The target was a DUF2750 domain-containing protein from Propionibacteriales.

Target sequence: MTVSAAQADAFYREVVEGRTVWTIRDDAGIPAPLDPFSELRAMPFWSREPRARRVVDTVAAYAGFRVDLPITLDVWCERWLPGLERDGLLVGVSWSGARATGYDTTPADMLRNLTARMPDPAGGGSTSA

Starting antibody Fv, numbered sequentially along its heavy (H:) and light (L:) chains: VH: QVQLQESGPELVKPGASVKISCKASGYTFTGYENSWVKQSNGKSLEWIGIILPLYGKTNYNQKFKGKATLTVDQASSTAYMQLNSLTSEDSAVYYCVRDEFKDFAFDYWGQGTTLTVSS VL: DIVLTQSPSSIYASLGERVTLTCKASQDIYNVVNWFQQKPGKSPKTLIYRANKLADGVPSRFSGGGSGQDYSLTISSLEFEDIGIYYCLQNFEYPITFGGGTRLEIK

A model of the two together, with the target as the first chain:
Amino acid sequence: MTVSAAQADAFYREVVEGRTVWTIRDDAGIPAPLDPFSELRAMPFWSREPRARRVVDTVAAYAGFRVDLPITLDVWCERWLPGLERDGLLVGVSWSGARATGYDTTPADMLRNLTARMPDPAGGGSTSA
Amino acid sequence: QVQLQESGPELVKPGASVKISCKASGYTFTGYENSWVKQSNGKSLEWIGIILPLYGKTNYNQKFKGKATLTVDQASSTAYMQLNSLTSEDSAVYYCVRDEFKDFAFDYWGQGTTLTVSS
Amino acid sequence: DIVLTQSPSSIYASLGERVTLTCKASQDIYNVVNWFQQKPGKSPKTLIYRANKLADGVPSRFSGGGSGQDYSLTISSLEFEDIGIYYCLQNFEYPITFGGGTRLEIK
Repeated sequence: MTVSAAQADAFYREVVEGRTVWTIRDDAGIPAPLDPFSELRAMPFWSREPRARRVVDTVAAYAGFRVDLPITLDVWCERWLPGLERDGLLVGVSWSGARATGYDTTPADMLRNLTARMPDPAGGGSTSA
Repeated sequence: QVQLQESGPELVKPGASVKISCKASGYTFTGYENSWVKQSNGKSLEWIGIILPLYGKTNYNQKFKGKATLTVDQASSTAYMQLNSLTSEDSAVYYCVRDEFKDFAFDYWGQGTTLTVSS
Repeated sequence: DIVLTQSPSSIYASLGERVTLTCKASQDIYNVVNWFQQKPGKSPKTLIYRANKLADGVPSRFSGGGSGQDYSLTISSLEFEDIGIYYCLQNFEYPITFGGGTRLEIK
């Protein structure tokens, strides 16, 4: 198992559990640097606030960015993933390390991986309290 | 310049259906989203739902599931809202709105379509 | 559903006066707030998005502020054309919801 595959799996689990996705932004907006393998730009997301905060605290390229926007999972799947697909942007998955690198995937693949891990909303009838 | 041109006023009988159109111009239609808003009595506002024109994907306010159906025609850059099983409570002004997900912005509004449901 | 409470419900103010409207959310909405103006008999016009960003073509006398649950719209020097109803909305989570509006009149 590669480090990127393990990071991606942790991201999917944590997002489904936490129901929230985080990104970073400055006055110009959310960064979308070039993915080195696809020549597409990737917009970064994290499953937990501290994971994103570590990047802005330790990576010089992201000095001055803020971690101040949670996106609910429903809004992310319904608006953000389709919008990123439309705009030809990849999803940066839990970028980490000194250069803030990691796994970049298509929005379609992200949605498929999240959906595969979600409970079936139609199968149970009533929700538990 | 961005423009959302809605269809004209509708006077309909209870139980009928109506289809309101919203023609977009001055921008790439599939590059944005469309929300629909109901305004009752000249002040009370309710979000009906959103459609993503590129994919036809929708999300509805639970209050309007079964009442409203949102569609698009990409070729004509037109969004549509169909309202079914009309009652007097559906009498309102209906707005289409351009929505932008990265800025969370309702940035341009249509002129509104007045619907009167009268027996 | 996130409830937005606007106050005051009405403002009577003089030309040139500084006017401030408030919008309180039932939970943190992380600056995901629009403000829009509706003049009598007209369609809405968006003034502010993301709590404090001025929309294109909106006069600089309009500004937005606040954070967390508490947001405001300020008109620095009231003009006659500013008569109307001002609404906030949150676009943070579904369903998208609106405030009840603040009516602005000139003495």

All structures and effects described here came from computational predictions of the binding interface, and none was measured.

The first mutant paired L:F92Y with L:E93N in CDR-L3 and was predicted to be strongly beneficial. L:F92 had rested against target loop residues P70 and T72. Tyrosine kept the P70 contact and added a hydrogen bond to its backbone, while L:N93 hydrogen-bonded to T72, which the glutamate had only grazed. These polar contacts probably anchored the loop, though neither swap could be credited alone. Both were carried forward as the running best.

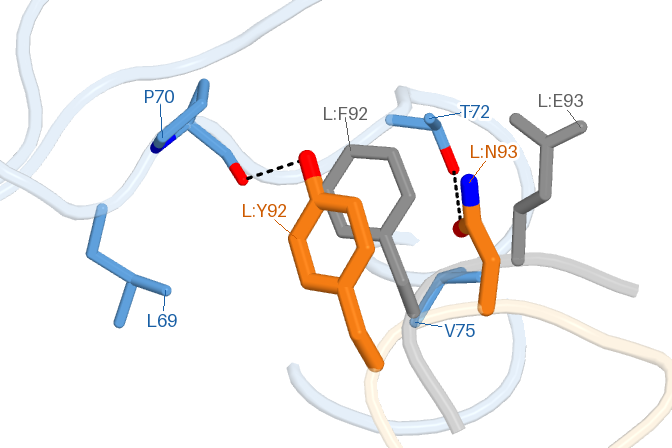
L:F92Y and L:E93N beside target L69, P70, T72 and V75, with old side chains in gray, new ones in orange and target residues in blue. The close-ups each come from a single predicted structure, whose polar contacts are dashed; only those that persist from model to model count as bonds in the text.

Combining H:F101W in CDR-H3 with L:Y30N in CDR-L1 was predicted to be highly deleterious. H:F101 had lain against the target's helical residues R79, W80, G83, L84 and R86, and L:Y30 had touched P70 and made a backbone hydrogen bond to R25. The mutant could not be placed reliably on the target. Tryptophan may have been too bulky, or asparagine too small to cover the proline.

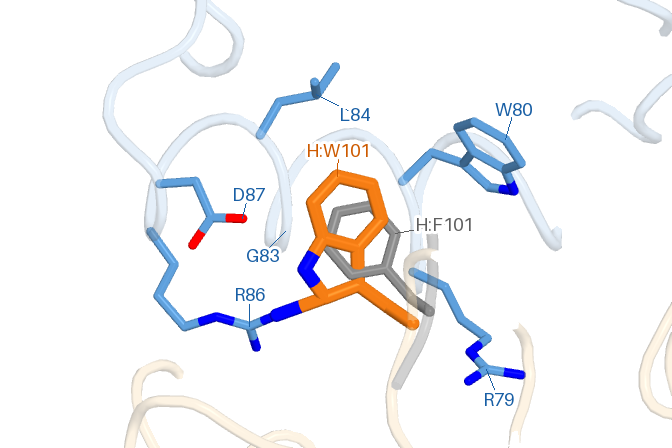
H:F101W with target R79, W80, G83, L84, R86 and D87.

H:E33L, a lone swap in CDR-H1, was also predicted to be severely deleterious. The glutamate had formed a salt bridge with target R86, and with leucine there was no trustworthy model of the complex. A greasy side chain cannot balance an arginine's charge, which suggested that this position needed an acid.

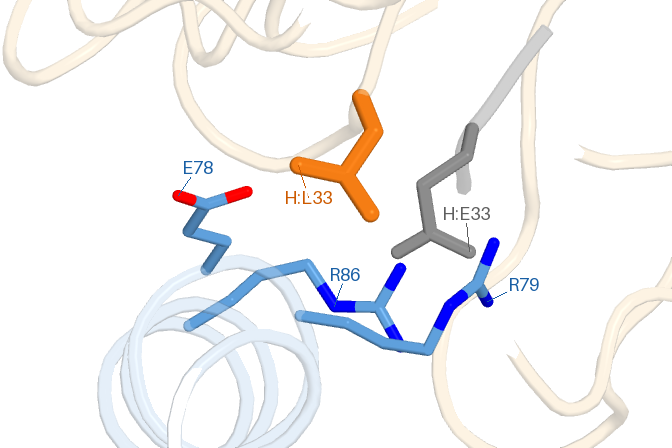
H:E33L near target E78, R79 and R86.

The prediction for H:L52E in CDR-H2 together with H:K102T in CDR-H3 was deleterious. H:E52 kept the leucine's contact with target P82 and gained a salt bridge to R86, but H:E33 lost its own bridge to that arginine. Meanwhile H:T102 only brushed W80, where the lysine had reached M43 and paired with D87. The mutant seemed to have traded one partner of R86 for another while giving up a useful positive charge.

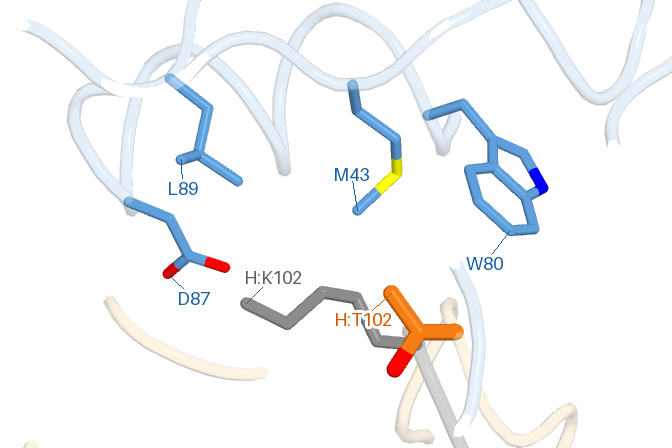
H:K102T among target M43, W80, D87 and L89.

On its own, H:E100L in CDR-H3 was predicted to be deleterious. Both side chains made only glancing contact with target R79, the leucine also skimming R86. Elsewhere, H:N59 lost a hydrogen bond to target E78 while H:K57 gained a salt bridge to it. The contacts offered no clear explanation, although an acid near these arginines may have helped from a distance.

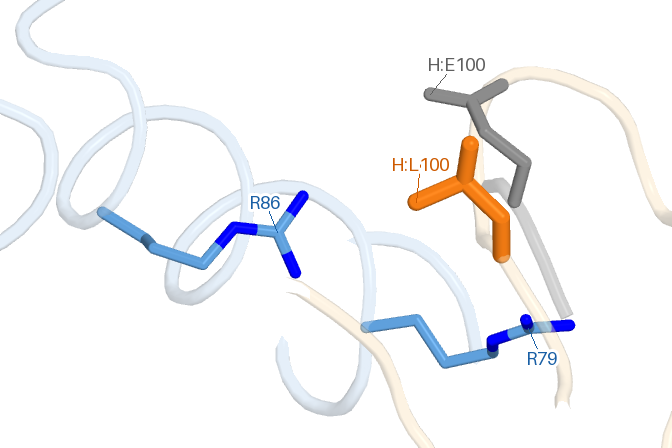
H:E100L near target R79 and R86.

Next came H:L52K with H:F101L, predicted to be strongly deleterious. No dependable bound structure emerged. Lysine replaced a hydrophobic contact on target P82 with a positive charge near R86, and leucine offered less surface than the phenylalanine ring that had spanned R79 to R86. Either change could have been responsible.

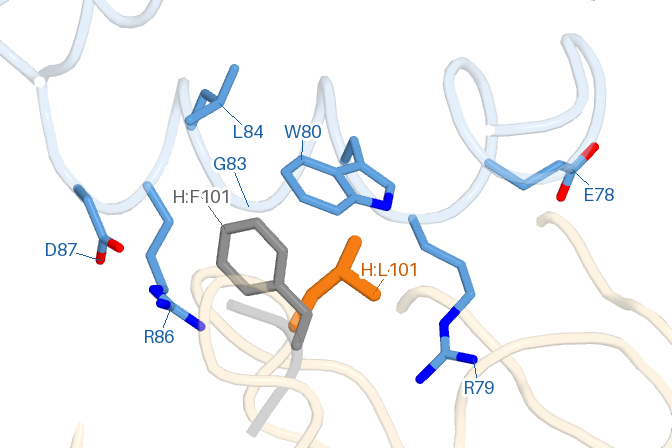
H:F101L with target E78, R79, W80, G83, L84, R86 and D87.

A mutant carrying H:Y32G in CDR-H1 and L:Y92F was predicted to be deleterious by a wide margin. L:F92 still leaned on target P70 but lacked the hydroxyl to hydrogen-bond with its backbone. Position H:32 hardly met R86 before or after, so any harm there was probably indirect, perhaps because glycine loosened the CDR.

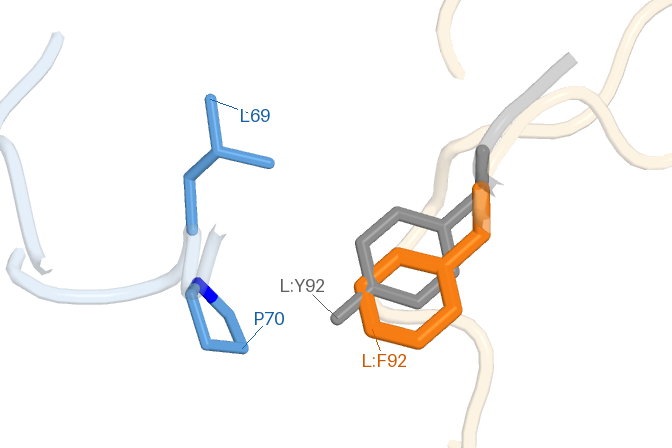
L:Y92F beside target L69 and P70.

For H:F101V plus L:N93T, the predicted effect was severely deleterious, and the binding geometry became uncertain. Valine is short and branched, and probably could not cover the helical surface as phenylalanine had. Threonine can form hydrogen bonds, but may not have reached target T72 the way asparagine did.

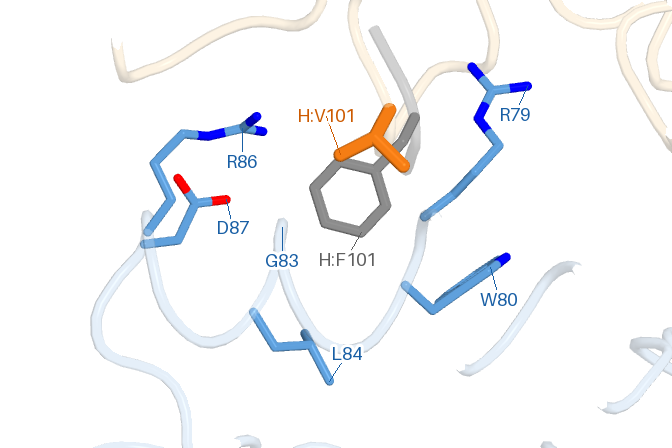
H:F101V facing target R79, W80, G83, L84, R86 and D87.

H:T30E in CDR-H1 and L:Y92L were together predicted to be deleterious. Position H:30 stayed at the fringe of target R86, and the new acid made no salt bridge. L:L92 merely grazed L69, P70 and V75, losing both the tyrosine's close fit on P70 and its hydrogen bond. That loss was the likelier cause.

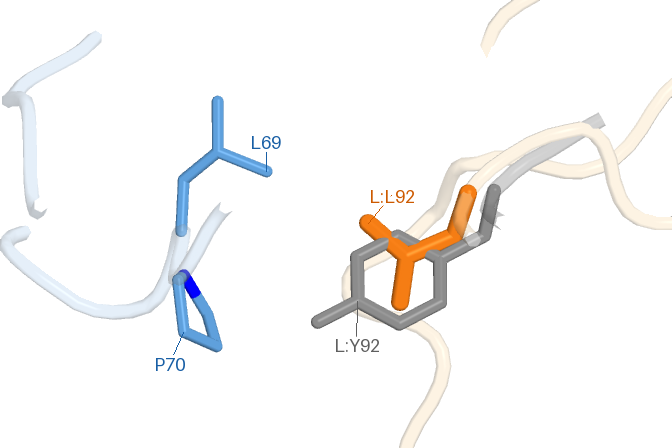
L:Y92L beside target L69 and P70.

Swapping in H:Y55K in CDR-H2 alongside H:F101Q was predicted to be highly deleterious. The aromatic rings had rested on target P82 and on the neighboring surface around W80 and G83, respectively. With flexible polar side chains in their place, the antibody had no convincing modelled position, plausibly because those surfaces needed nonpolar cover.

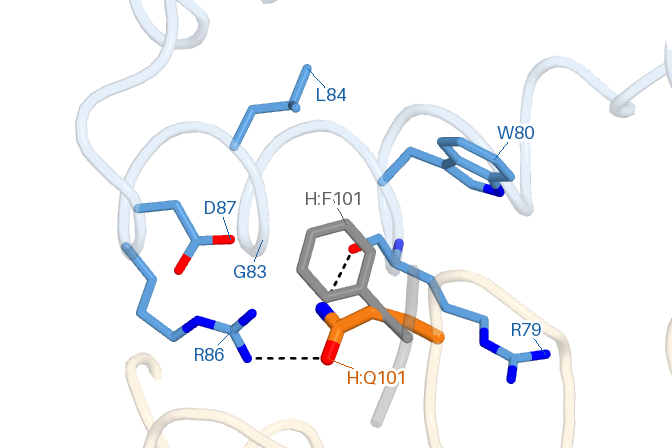
H:F101Q with target R79, W80, G83, L84, R86 and D87.

The single CDR-H3 swap H:D99Y was predicted to be strongly deleterious. Aspartate had formed a salt bridge with target R79, and the tyrosine mutant gave no reliable complex. A large neutral ring removed the countercharge and may also have crowded the space the arginine occupied.

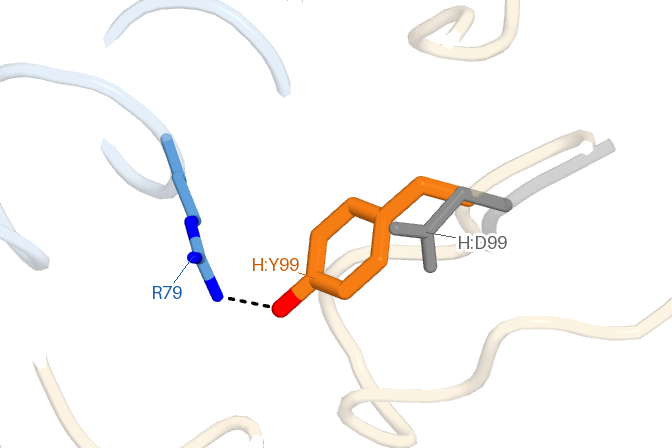
H:D99Y next to target R79.

L:I96F in CDR-L3 was predicted to be beneficial. Isoleucine had made no consistent contact with the target, whereas phenylalanine just reached R79. L:Y94 also settled against target V75, although L:N91 lost its hydrogen bond to R79. The larger ring may have filled spare room beside the arginine, but so light a touch only partly explained the gain. The swap joined the running best.

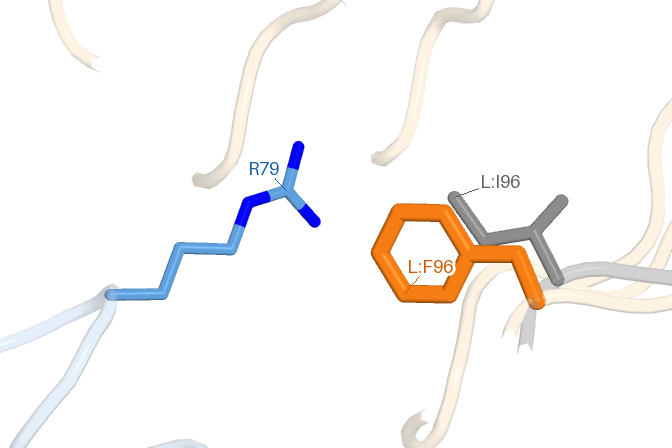
L:I96F next to target R79.

With H:Y55N and H:F101G, the mutant was predicted to be severely deleterious and could not be positioned with any certainty. Asparagine offered target P82 much less surface than tyrosine had, and glycine removed the side chain lying across R79, W80 and G83. Extra flexibility in CDR-H3 may have added to the cost.

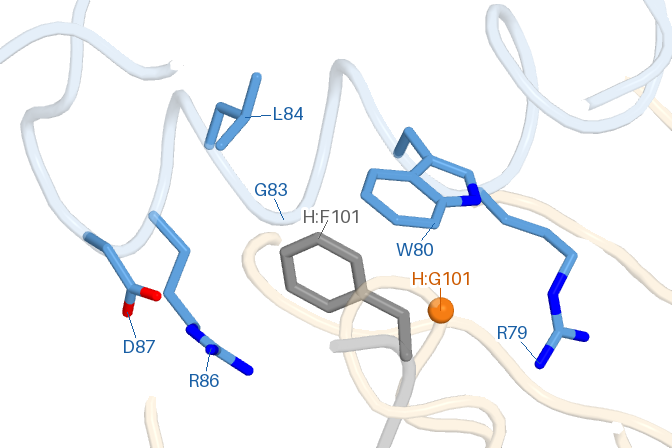
H:F101G facing target R79, W80, G83, L84, R86 and D87.

The pairing of L:K53R in CDR-L2 with L:Y94Q in CDR-L3 was predicted to be deleterious. Arginine, like lysine, only skimmed target D27. Glutamine lost the tyrosine's contact with V75 and found no lasting replacement, and neighboring L:N93 lost its hydrogen bond to T72. The ring at L:94 had probably helped hold this CDR against the target.

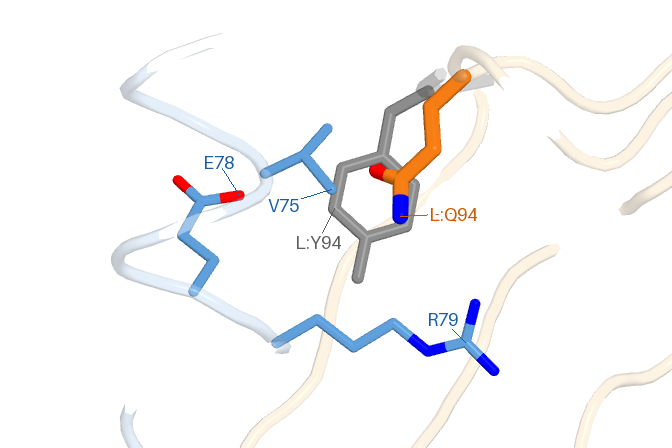
L:Y94Q near target V75, E78 and R79.

L:Y92F with L:N93E, which restored the starting residues at both positions, was predicted to be deleterious. L:F92 touched target P70 and T72 and made a backbone hydrogen bond to T72, while L:E93 simply rested against that threonine. The side-chain hydrogen bonds to P70 and T72 were gone, supporting the idea that they had made the tyrosine and asparagine pair valuable.

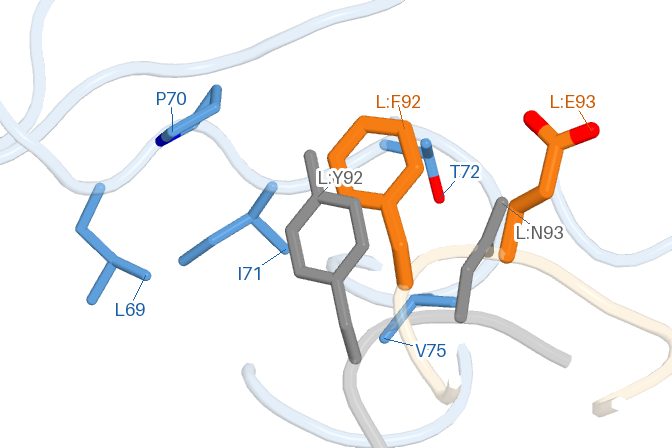
L:Y92F and L:N93E beside target L69, P70, I71, T72 and V75.

Introducing H:K102R and L:Y94F together was predicted to be beneficial. Arginine kept the lysine's salt bridge to target D87 and added a backbone hydrogen bond to R25, despite sitting near the like-charged R86. L:F94 spread over D74, V75, E78 and R79, where tyrosine had contacted just V75, and L:F96 pressed more closely on R79. These gains apparently outweighed losses that included the bridge from H:E33 to R86, though the swaps' separate shares were unknown. Both were kept.

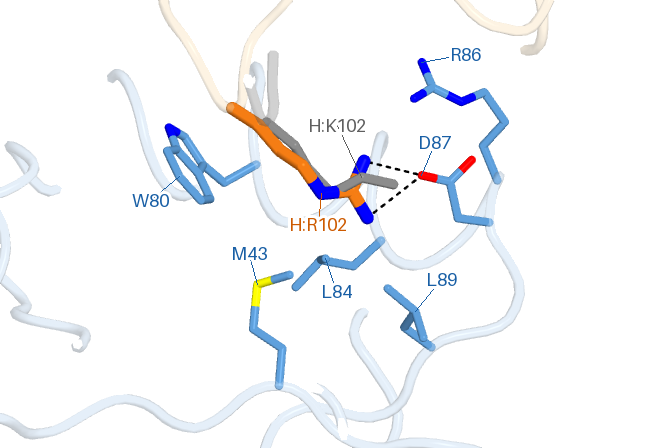
H:K102R among target M43, W80, L84, R86, D87 and L89.

That mutant was the best overall. It carried H:K102R, L:F92Y, L:E93N, L:Y94F and L:I96F, had a confidently modelled interface, and was predicted to be a large improvement on the start.

Final sequence: VH: QVQLQESGPELVKPGASVKISCKASGYTFTGYENSWVKQSNGKSLEWIGIILPLYGKTNYNQKFKGKATLTVDQASSTAYMQLNSLTSEDSAVYYCVRDEFRDFAFDYWGQGTTLTVSS VL: DIVLTQSPSSIYASLGERVTLTCKASQDIYNVVNWFQQKPGKSPKTLIYRANKLADGVPSRFSGGGSGQDYSLTISSLEFEDIGIYYCLQNYNFPFTFGGGTRLEIK

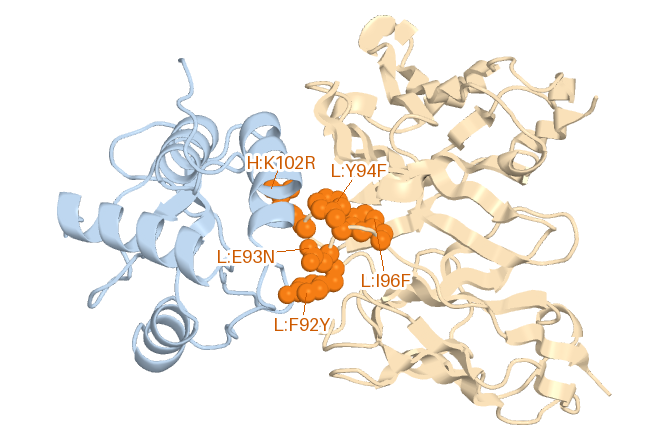
The final complex, with the target in pale blue, the antibody in pale orange and side chains that differ from the start as orange spheres.

Taken together, the predictions favored a binder that surrounded the target's helical arginines with acids and aromatic rings. R79 was central, forming salt bridges with H:E33 and H:D99 in the final model and meeting the rings of H:F101, L:F94 and L:F96. Phenylalanine at H:101 also covered W80, G83 and L84. Every mutant that replaced it fared far worse, although each carried a second swap. Nearby, P82 was covered by H:L52 and H:Y55, and D87 appeared to suit a long, positive side chain at H:102.

On the target's loop, the predictions favored tyrosine at L:92 with asparagine at L:93, a pair that combined close packing with hydrogen bonds to the P70 backbone and to T72. The changes to avoid were hydrophobic replacements for the acids at H:33, H:99 and H:100 and, less certainly, small or polar substitutes for the rings at H:55, H:101, L:92 and L:94.